# Designing a minibinder for a MarR family regulator

The target is a MarR family transcriptional regulator from Bacillales.

Target sequence: MERVSGIDEWMESTEYFHYIEQMIERNFKQQYGLSLREFCVLYNLYKQPEKRCKINDLIQSVRLSQSAMSRLVNRLERGETPYVCRNECAQDQRATIICLTDKGIEVAERMMQQYRKLLDKVDFNNIDMLLTATKASLGKE

Starting binder: MSFLMVQFLLDKVKENRKIVEKAAAKHPTPKLERMFRILDQIEDALNNGAPSEEVRNLIVELRDA

The predicted pose of the binder on its target:
Amino acid sequence: MERVSGIDEWMESTEYFHYIEQMIERNFKQQYGLSLREFCVLYNLYKQPEKRCKINDLIQSVRLSQSAMSRLVNRLERGETPYVCRNECAQDQRATIICLTDKGIEVAERMMQQYRKLLDKVDFNNIDMLLTATKASLGKE
Amino acid sequence: MSFLMVQFLLDKVKENRKIVEKAAAKHPTPKLERMFRILDQIEDALNNGAPSEEVRNLIVELRDA
């Protein structure tokens, strides 16, 4: 029984990505007590030369709503050994700067290693729908 | 769509744009121009959090360009 194959493939791809994301999320919560989204914030800070950036740039890089980002930053800041801290610019009251702490750098590095190991086990070849579409379009000449 | 799927598709848009650019540099056509426009639309949709159906329909348009 073959239904509309394009829709079925899309739905299967979205379910597969959701499954992978849940697997990574469970691993990160079990090993580090952190979500995948929290890791993405730590990673984007880690990539910066000074391990800091404006919160509005994080919102764009991580693609979260402003409220979701605020909640995530609050979670990373809480406790006796926070992973991030806030520095406010004295001359620009609208510029909130988020910085990695030393502990934030350490956990980001461990999570980066684990993230690579988890994704190395994933087969993305069957779900590259964009390349398939591009090749099909180019091949119709 | 999940965060991972959006990131994967954005990376793939960049790769596919390079493939189309190489083809257009040798022999530009209206079809290749349509493919560029659709890739740009996919990137915009992903960055703006568009519904999954919108992204899927754009990929179908790319296939049928």
């Amino acid at each position: 029984m073959e239904r509309v194959s394009g829709i079925d493939e899309w739905m299967e791809s979205t379910e597969y990505f959701h499954y992978i994301e849940q697997m990574i999320e469970r691993n990160f919560k079990q090993q580090y007590g952190l979500s995948l989204r929290e890791f993405c914030v730590l990673y984007n800070l880690y990539k910066q030369p000074e391990k800091r950036c404006k919160i509005n740039d994080l919102i764009q890089s991580v693609r979260l709503s402003q409220s979701a980002m605020s909640r995530l930053v609050n979670r990373l800041e809480r406790g006796e050994t926070p992973y991030v801290c806030r520095n406010e610019c004295a001359q620009d009251q609208r510029a909130t700067i988020i910085c990695l702490t030393d502990k934030g750098i350490e956990v980001a590095e461990r999570m980066m290693q684990q993230y690579r190991k988890l994704l190395d086990k994933v087969d993305f070849n069957n779900i590259d729908m964009l390349l398939t579409a591009t090749k099909a379009s180019l091949g119709k000449e | 769509m999940s965060f991972l799927m959006v990131q994967f598709l954005l990376d793939k848009v960049k790769e596919n744009r390079k493939i189309v650019e190489k083809a257009a540099a040798k022999h530009p056509t209206p079809k290749l121009e349509r493919m560029f426009r659709i890739l740009d639309q996919i990137e915009d949709a992903l960055n703006n959090g568009a519904p999954s159906e919108e992204v899927r329909n754009l990929i179908v348009e790319l296939r049928d360009a």

All structures and binding outcomes here are computed predictions, not measurements.

## Helix 1 and its neighbours

The first design is L4S+K12R. Binder L4 rests against target F17 and I20, while K12 touches target L130 and forms a salt bridge with D128. If L4S+K12R is introduced, the predicted verdict is improvement, so this design becomes the parent, the best so far and the base for further edits. S4 hydrogen-bonds to target E21 and Y115, binder F3 gains target F39, Y43 and Y115, and R12 keeps lysine's partners. The serine's bonds may explain the gain, but neither edit is tested alone.

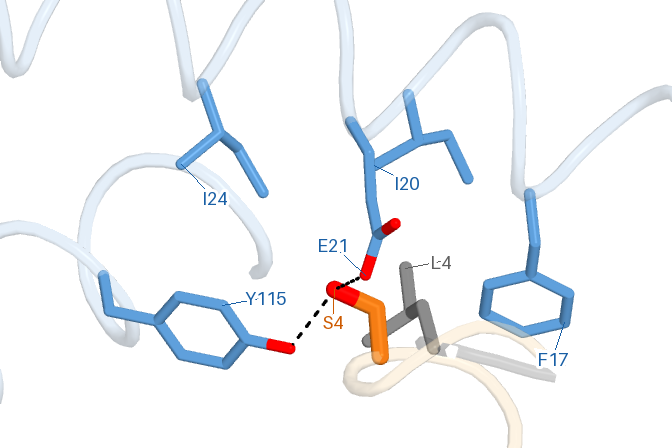
L4S near target F17, E21 and Y115, with the old side chain gray, the new one orange and target residues blue. The close-ups each come from a single predicted structure, whose polar contacts are dashed; the discussion ignores those that don't recur across predictions.

S4L+F8L+L62V changes that serine, binder F8 (against target F17, F124 and D128) and binder L62 (against target A133 and S137). With these edits in place, predicted binding falls, and the parent stays. The serine's side-chain bonds vanish, binder F3 loses target F39 and Y115, and the smaller L8 trades target D128 for I127. Any of these could contribute.

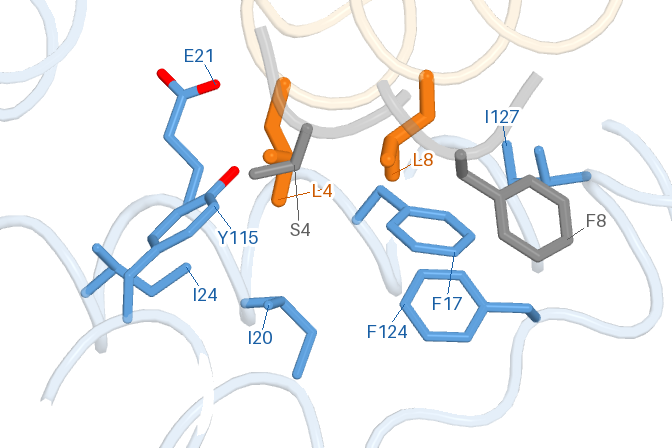
S4L and F8L near target F17, E21, Y115 and F124.

In N16S+A24V+E33Q, only binder N16 starts with steady contacts, touching target L130 and hydrogen-bonding to T134. The variant is predicted to associate more readily than the parent and replaces it. S16 keeps the bond and lies against target T134, while binder I42 reaches target L130. A smaller side chain may allow a closer fit, though the other edits could also matter.

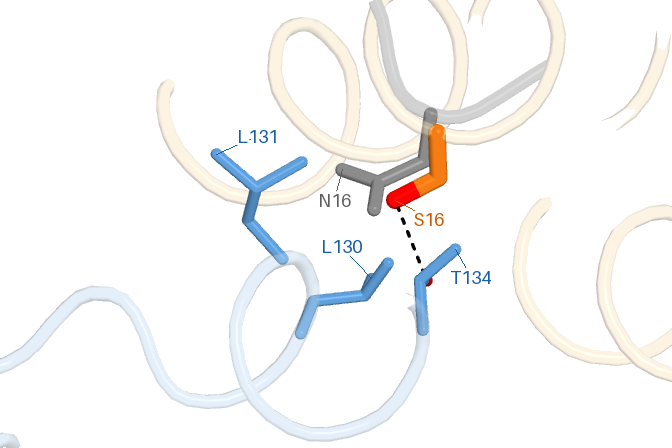
N16S beside target L130, L131 and T134.

F3R+R12N+I19E alters binder F3, set among target F39, C40, Y43 and Y115; R12, paired with target D128; and I19, against target L131. Together the edits greatly weaken predicted binding and are dropped. No reliable pose emerges, plausibly because charges replace hydrophobic contacts while a salt bridge is removed.

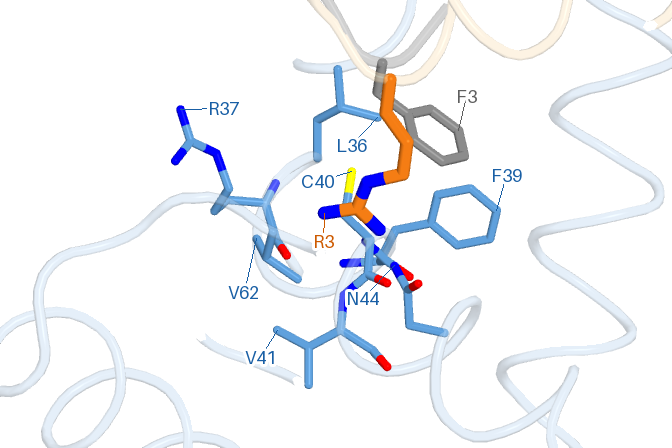
F3R laid onto the parent's pose, near target R37, F39 and C40.

I19S alone changes the binder's contact with target L131. It makes for a far worse predicted binder and is not kept. S19 only grazes target T134 and L138, suggesting that a small polar group cannot replace isoleucine's hydrophobic fit.

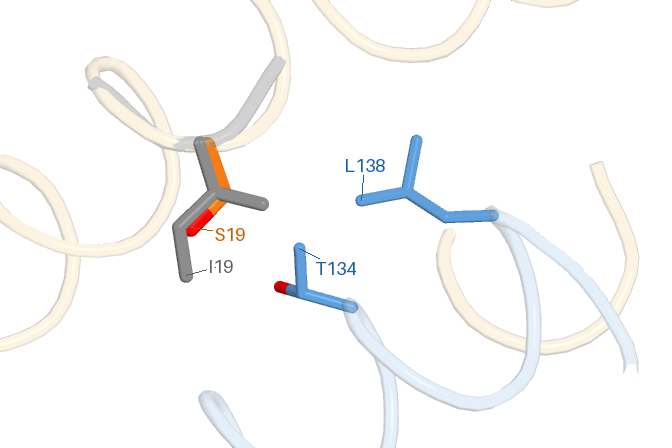
I19S near target T134 and L138, with the parent laid onto the new pose.

## Helix 3 and the target's N-terminal region

R56M replaces a binder arginine lying along target I7 and W10. The predicted verdict is impairment, so R56 stays. M56 keeps W10 but loses I7, so arginine's reach, or its polar tip, probably matters.

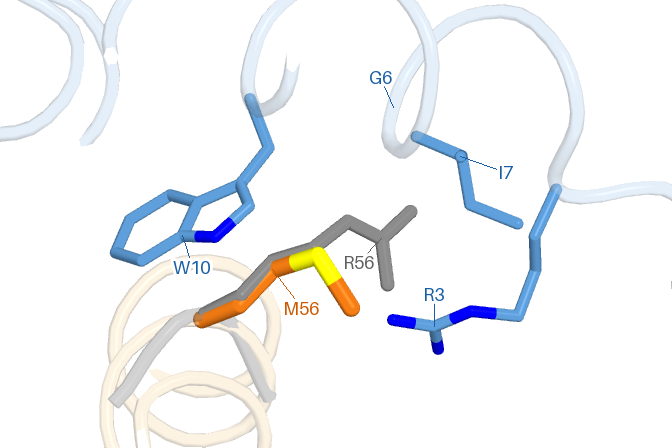
R56M beside target I7 and W10.

I19W+I42F+S52D changes binder residues that meet target L131, L130 and W10 respectively, the last through a hydrogen bond. With these edits in place, predicted binding falls sharply, and the parent stands. The pose shifts: W19 merely brushes target L138, F42 moves to target L131, and D52 touches W10 without the bond. Binder F8 also loses target F124 and D128. Added bulk may displace the helices, though no single edit can be blamed.

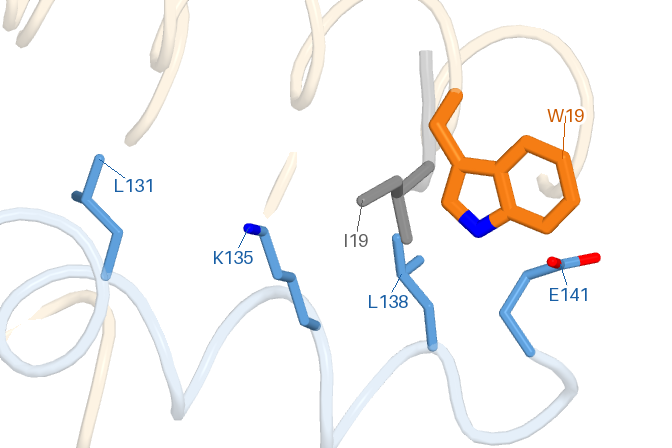
I19W near target L131, K135 and L138.

R63E reverses the charge of a binder residue touching target A133. This variant is expected to associate more readily and becomes the parent. E63 forms a salt bridge with target R3 and hydrogen-bonds to the backbone of target V4 and S5 and to the S5 side chain. Binder D64 also pairs with R3. An acid here appears to secure the target's N-terminal loop, whose arginine would tend to repel another arginine.

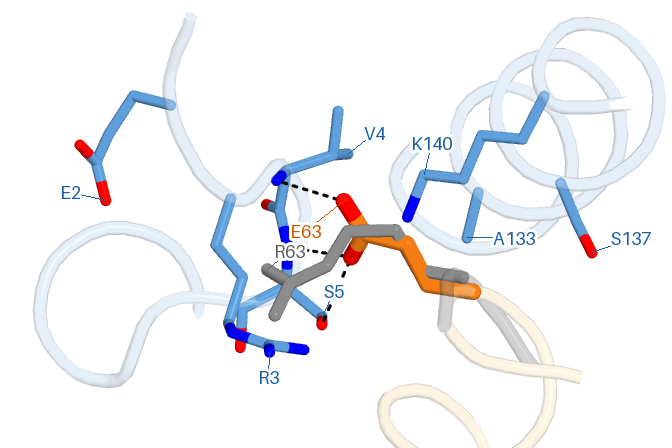
R63E near target R3, V4, S5 and A133.

## Side chains along helices 1 and 2

S2E+V20S changes binder S2, which contacts target E21, and V20, which skims target T134. The pair greatly weakens predicted binding and is discarded. With no dependable pose, the cause is uncertain: binder E2 may repel target E21, or serine may destabilize helix 1.

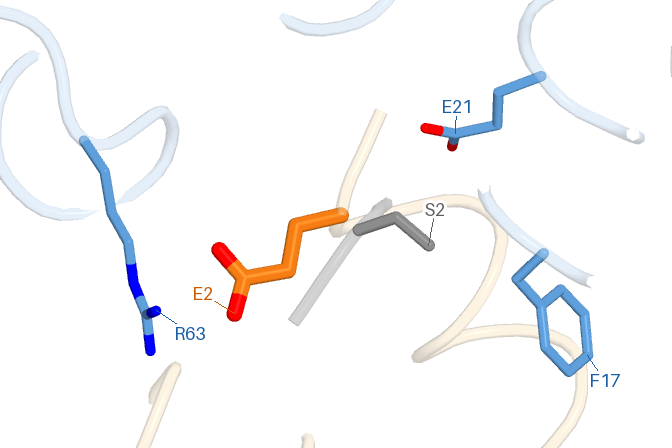
S2E laid onto the parent's pose, near target F17, E21 and R63.

Q7W replaces a binder glutamine hydrogen-bonded to target Y43. It makes for a worse predicted binder, so Q7 stays. W7 lies against target Y115 and L119, but this hydrophobic contact apparently does not repay the lost bond.

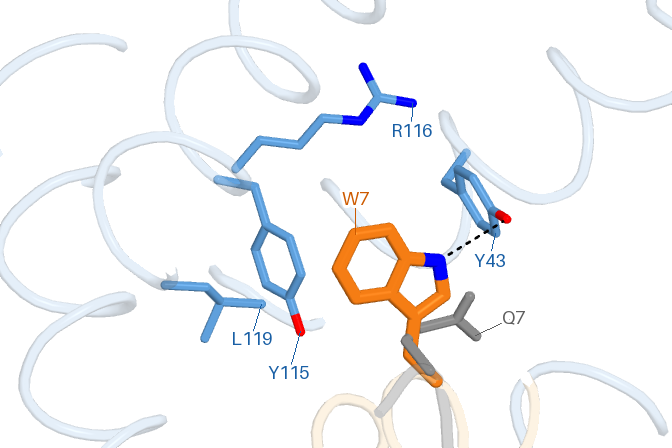
Q7W near target Y43, Y115 and L119.

V13L enlarges a binder residue that hardly reaches target L130. The computed verdict is impairment, and V13 remains. L13 now meets L130, but binder L9 and I42 both lose it. The larger side chain seems to crowd out its neighbours.

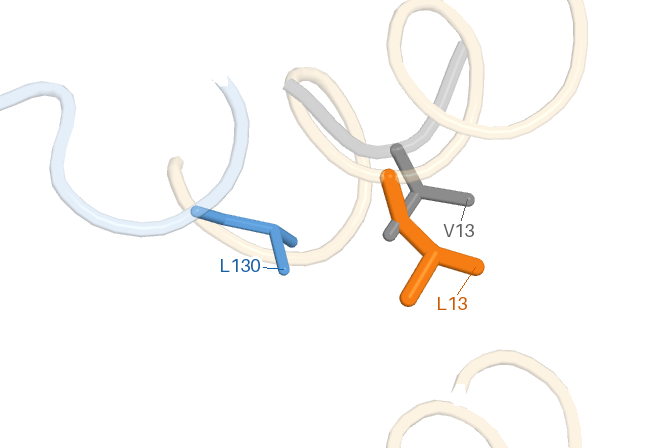
V13L beside target L130.

L39Y changes another binder residue at the fringe of target L130. With L39Y in place, predicted binding falls steeply, and the edit is dropped. The binder cannot be placed reliably, so contacts offer no explanation; tyrosine may disrupt the binder's own core.

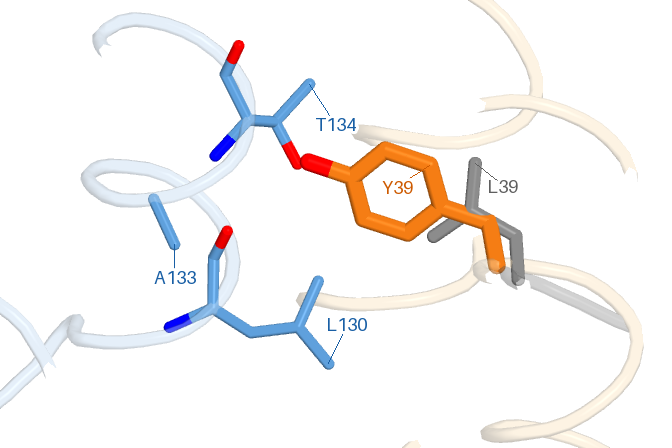
L39Y laid onto the parent's pose, near target L130, A133 and T134.

M5Q replaces a binder methionine spanning target W10, S13, T14 and F17. The variant is predicted to associate more readily and is the new parent. Q5 gives up W10 and S13, stays against T14 and F17, and hydrogen-bonds to T14. Satisfying that hydroxyl may be worth more than broader nonpolar contact.

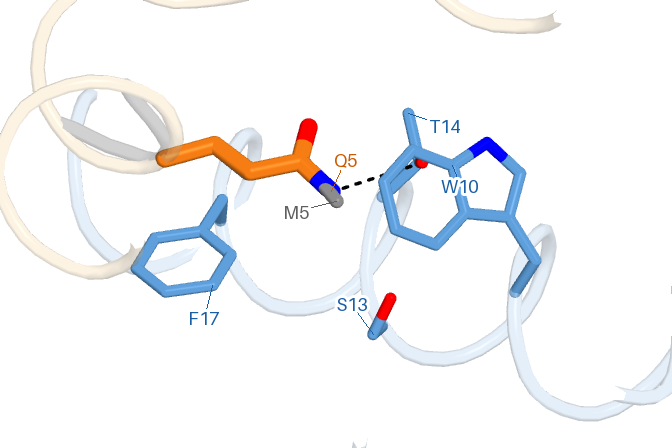
M5Q among target W10, S13, T14 and F17.

## The binder's two ends and the surface between

F8Y+E63D alters binder F8, against target F17, F124 and D128, and E63, which holds the target's N-terminal loop. The pair greatly weakens modelled binding and is not kept. Y8 loses target D128, and D63 leaves the loop to form a salt bridge with target K140. Aspartate may be too short despite its matching charge, although tyrosine's hydroxyl could also be costly.

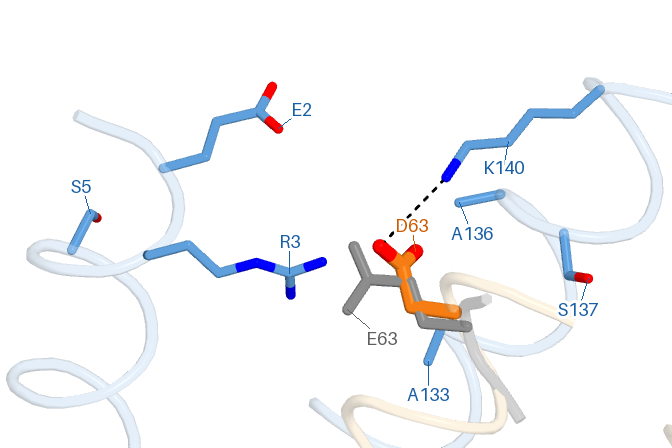
E63D near target R3, S5, A133 and K140.

S4L+D64N changes binder S4, bonded to target E21 and Y115, and D64, salt-bridged to target R3 and K140. It makes for a far worse predicted binder, and the parent stays. L4 adds contact with target I20 and L119, but binder F3 loses target F39, Y43 and Y115. N64 retains only a hydrogen bond to K140. Leucine again seems to unsettle F3, and the lost charge probably adds to the cost.

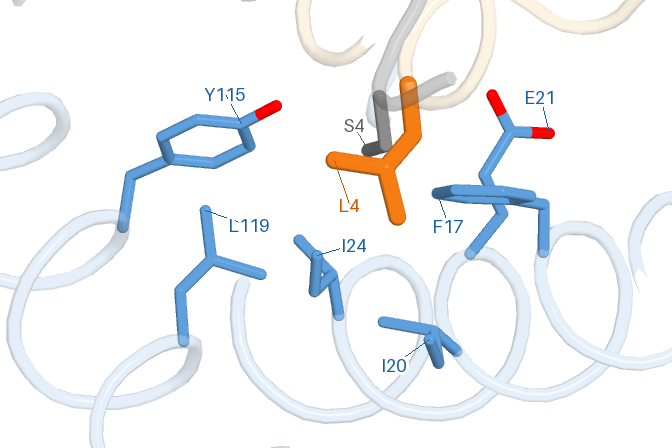
S4L near target I20, E21, Y115 and L119.

I42V shortens a binder side chain resting on target L130. The predicted verdict is essentially no change, and the parent keeps I42. V42 scarcely reaches L130, suggesting that this particular contact contributes little.

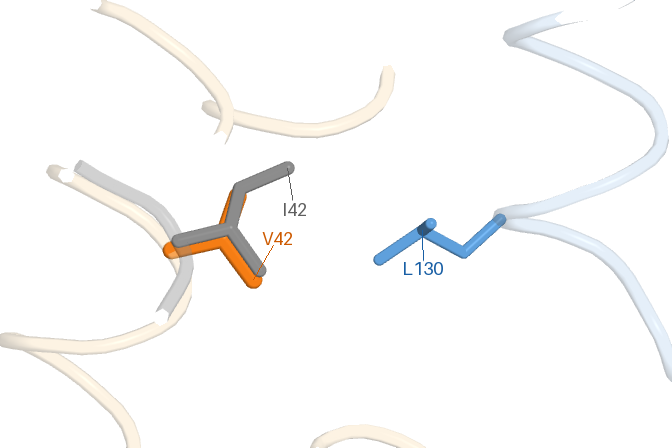
I42V beside target L130.

S52Y replaces the binder serine hydrogen-bonded to target W10. With S52Y in place, expected binding falls sharply, so S52 stays. Y52 touches W10 without the bond, binder V55 loses W10, and binder E63 loses its bond to the target S5 side chain. Aspartate here also gave up the W10 bond, so serine's small hydroxyl probably suits the site.

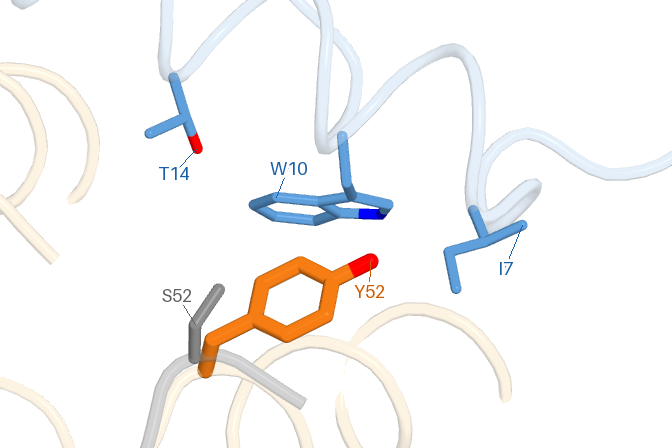
S52Y near target I7, W10 and T14.

Q5F+Q7I+D64P replaces binder glutamines bonded to target T14 and Y43, and the aspartate paired with target R3 and K140. The variant is predicted to associate far less readily than the parent and is discarded. F5 spreads over target W10, S13, T14, F17 and M129, I7 touches target Y43, and P64 meets target A136, S137 and K140. Nonpolar contact apparently cannot replace the lost polar bonds, though each edit's share is unknown.

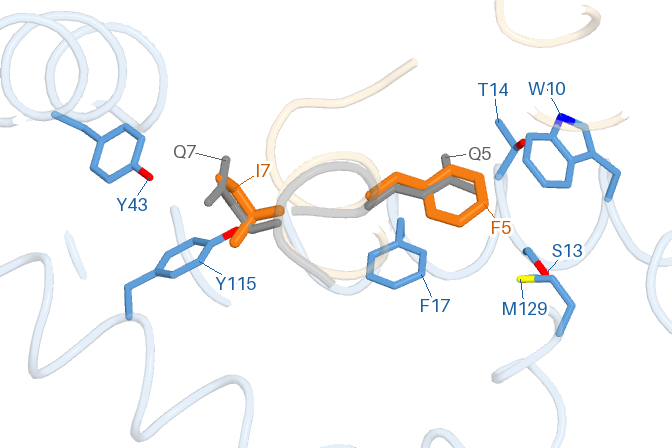
Q5F and Q7I near target W10, T14, F17 and Y43.

## The whole interface

The best design carries L4S+M5Q+K12R+N16S+A24V+E33Q+R63E and is predicted to bind far better than the start, with a confidently modelled interface.

Final binder: MSFSQVQFLLDRVKESRKIVEKAVAKHPTPKLQRMFRILDQIEDALNNGAPSEEVRNLIVELEDA

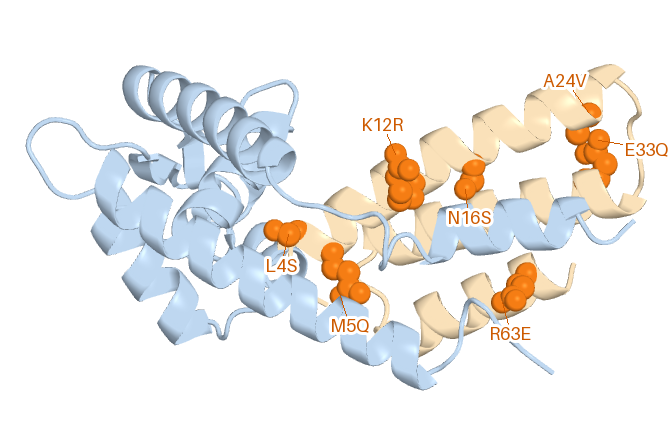
The final complex, with the target pale blue, the binder pale orange and side chains that differ from the start as orange spheres.

The predictions favor hydrophobic anchors of the existing size: binder F3 among target F39, Y43 and Y115, F8 against target F17 and F124, and I19 against target L131. Of these, only I19 is tested alone.

Around the anchors, they favor matched polar groups: serine at binder position 4 for target E21 and Y115, glutamines at 5 and 7 for target T14 and Y43, and serines at 16 and 52 for target T134 and W10. They also favor a basic residue at 12 for target D128, arginine at 56 along target I7 and W10, and glutamate at 63 with aspartate at 64 for target R3 and K140.

They disfavor extra bulk at binder positions 13 and 39 near target L130, a small polar residue at 19, and trading a well-placed hydrogen bond or salt bridge for more hydrophobic surface.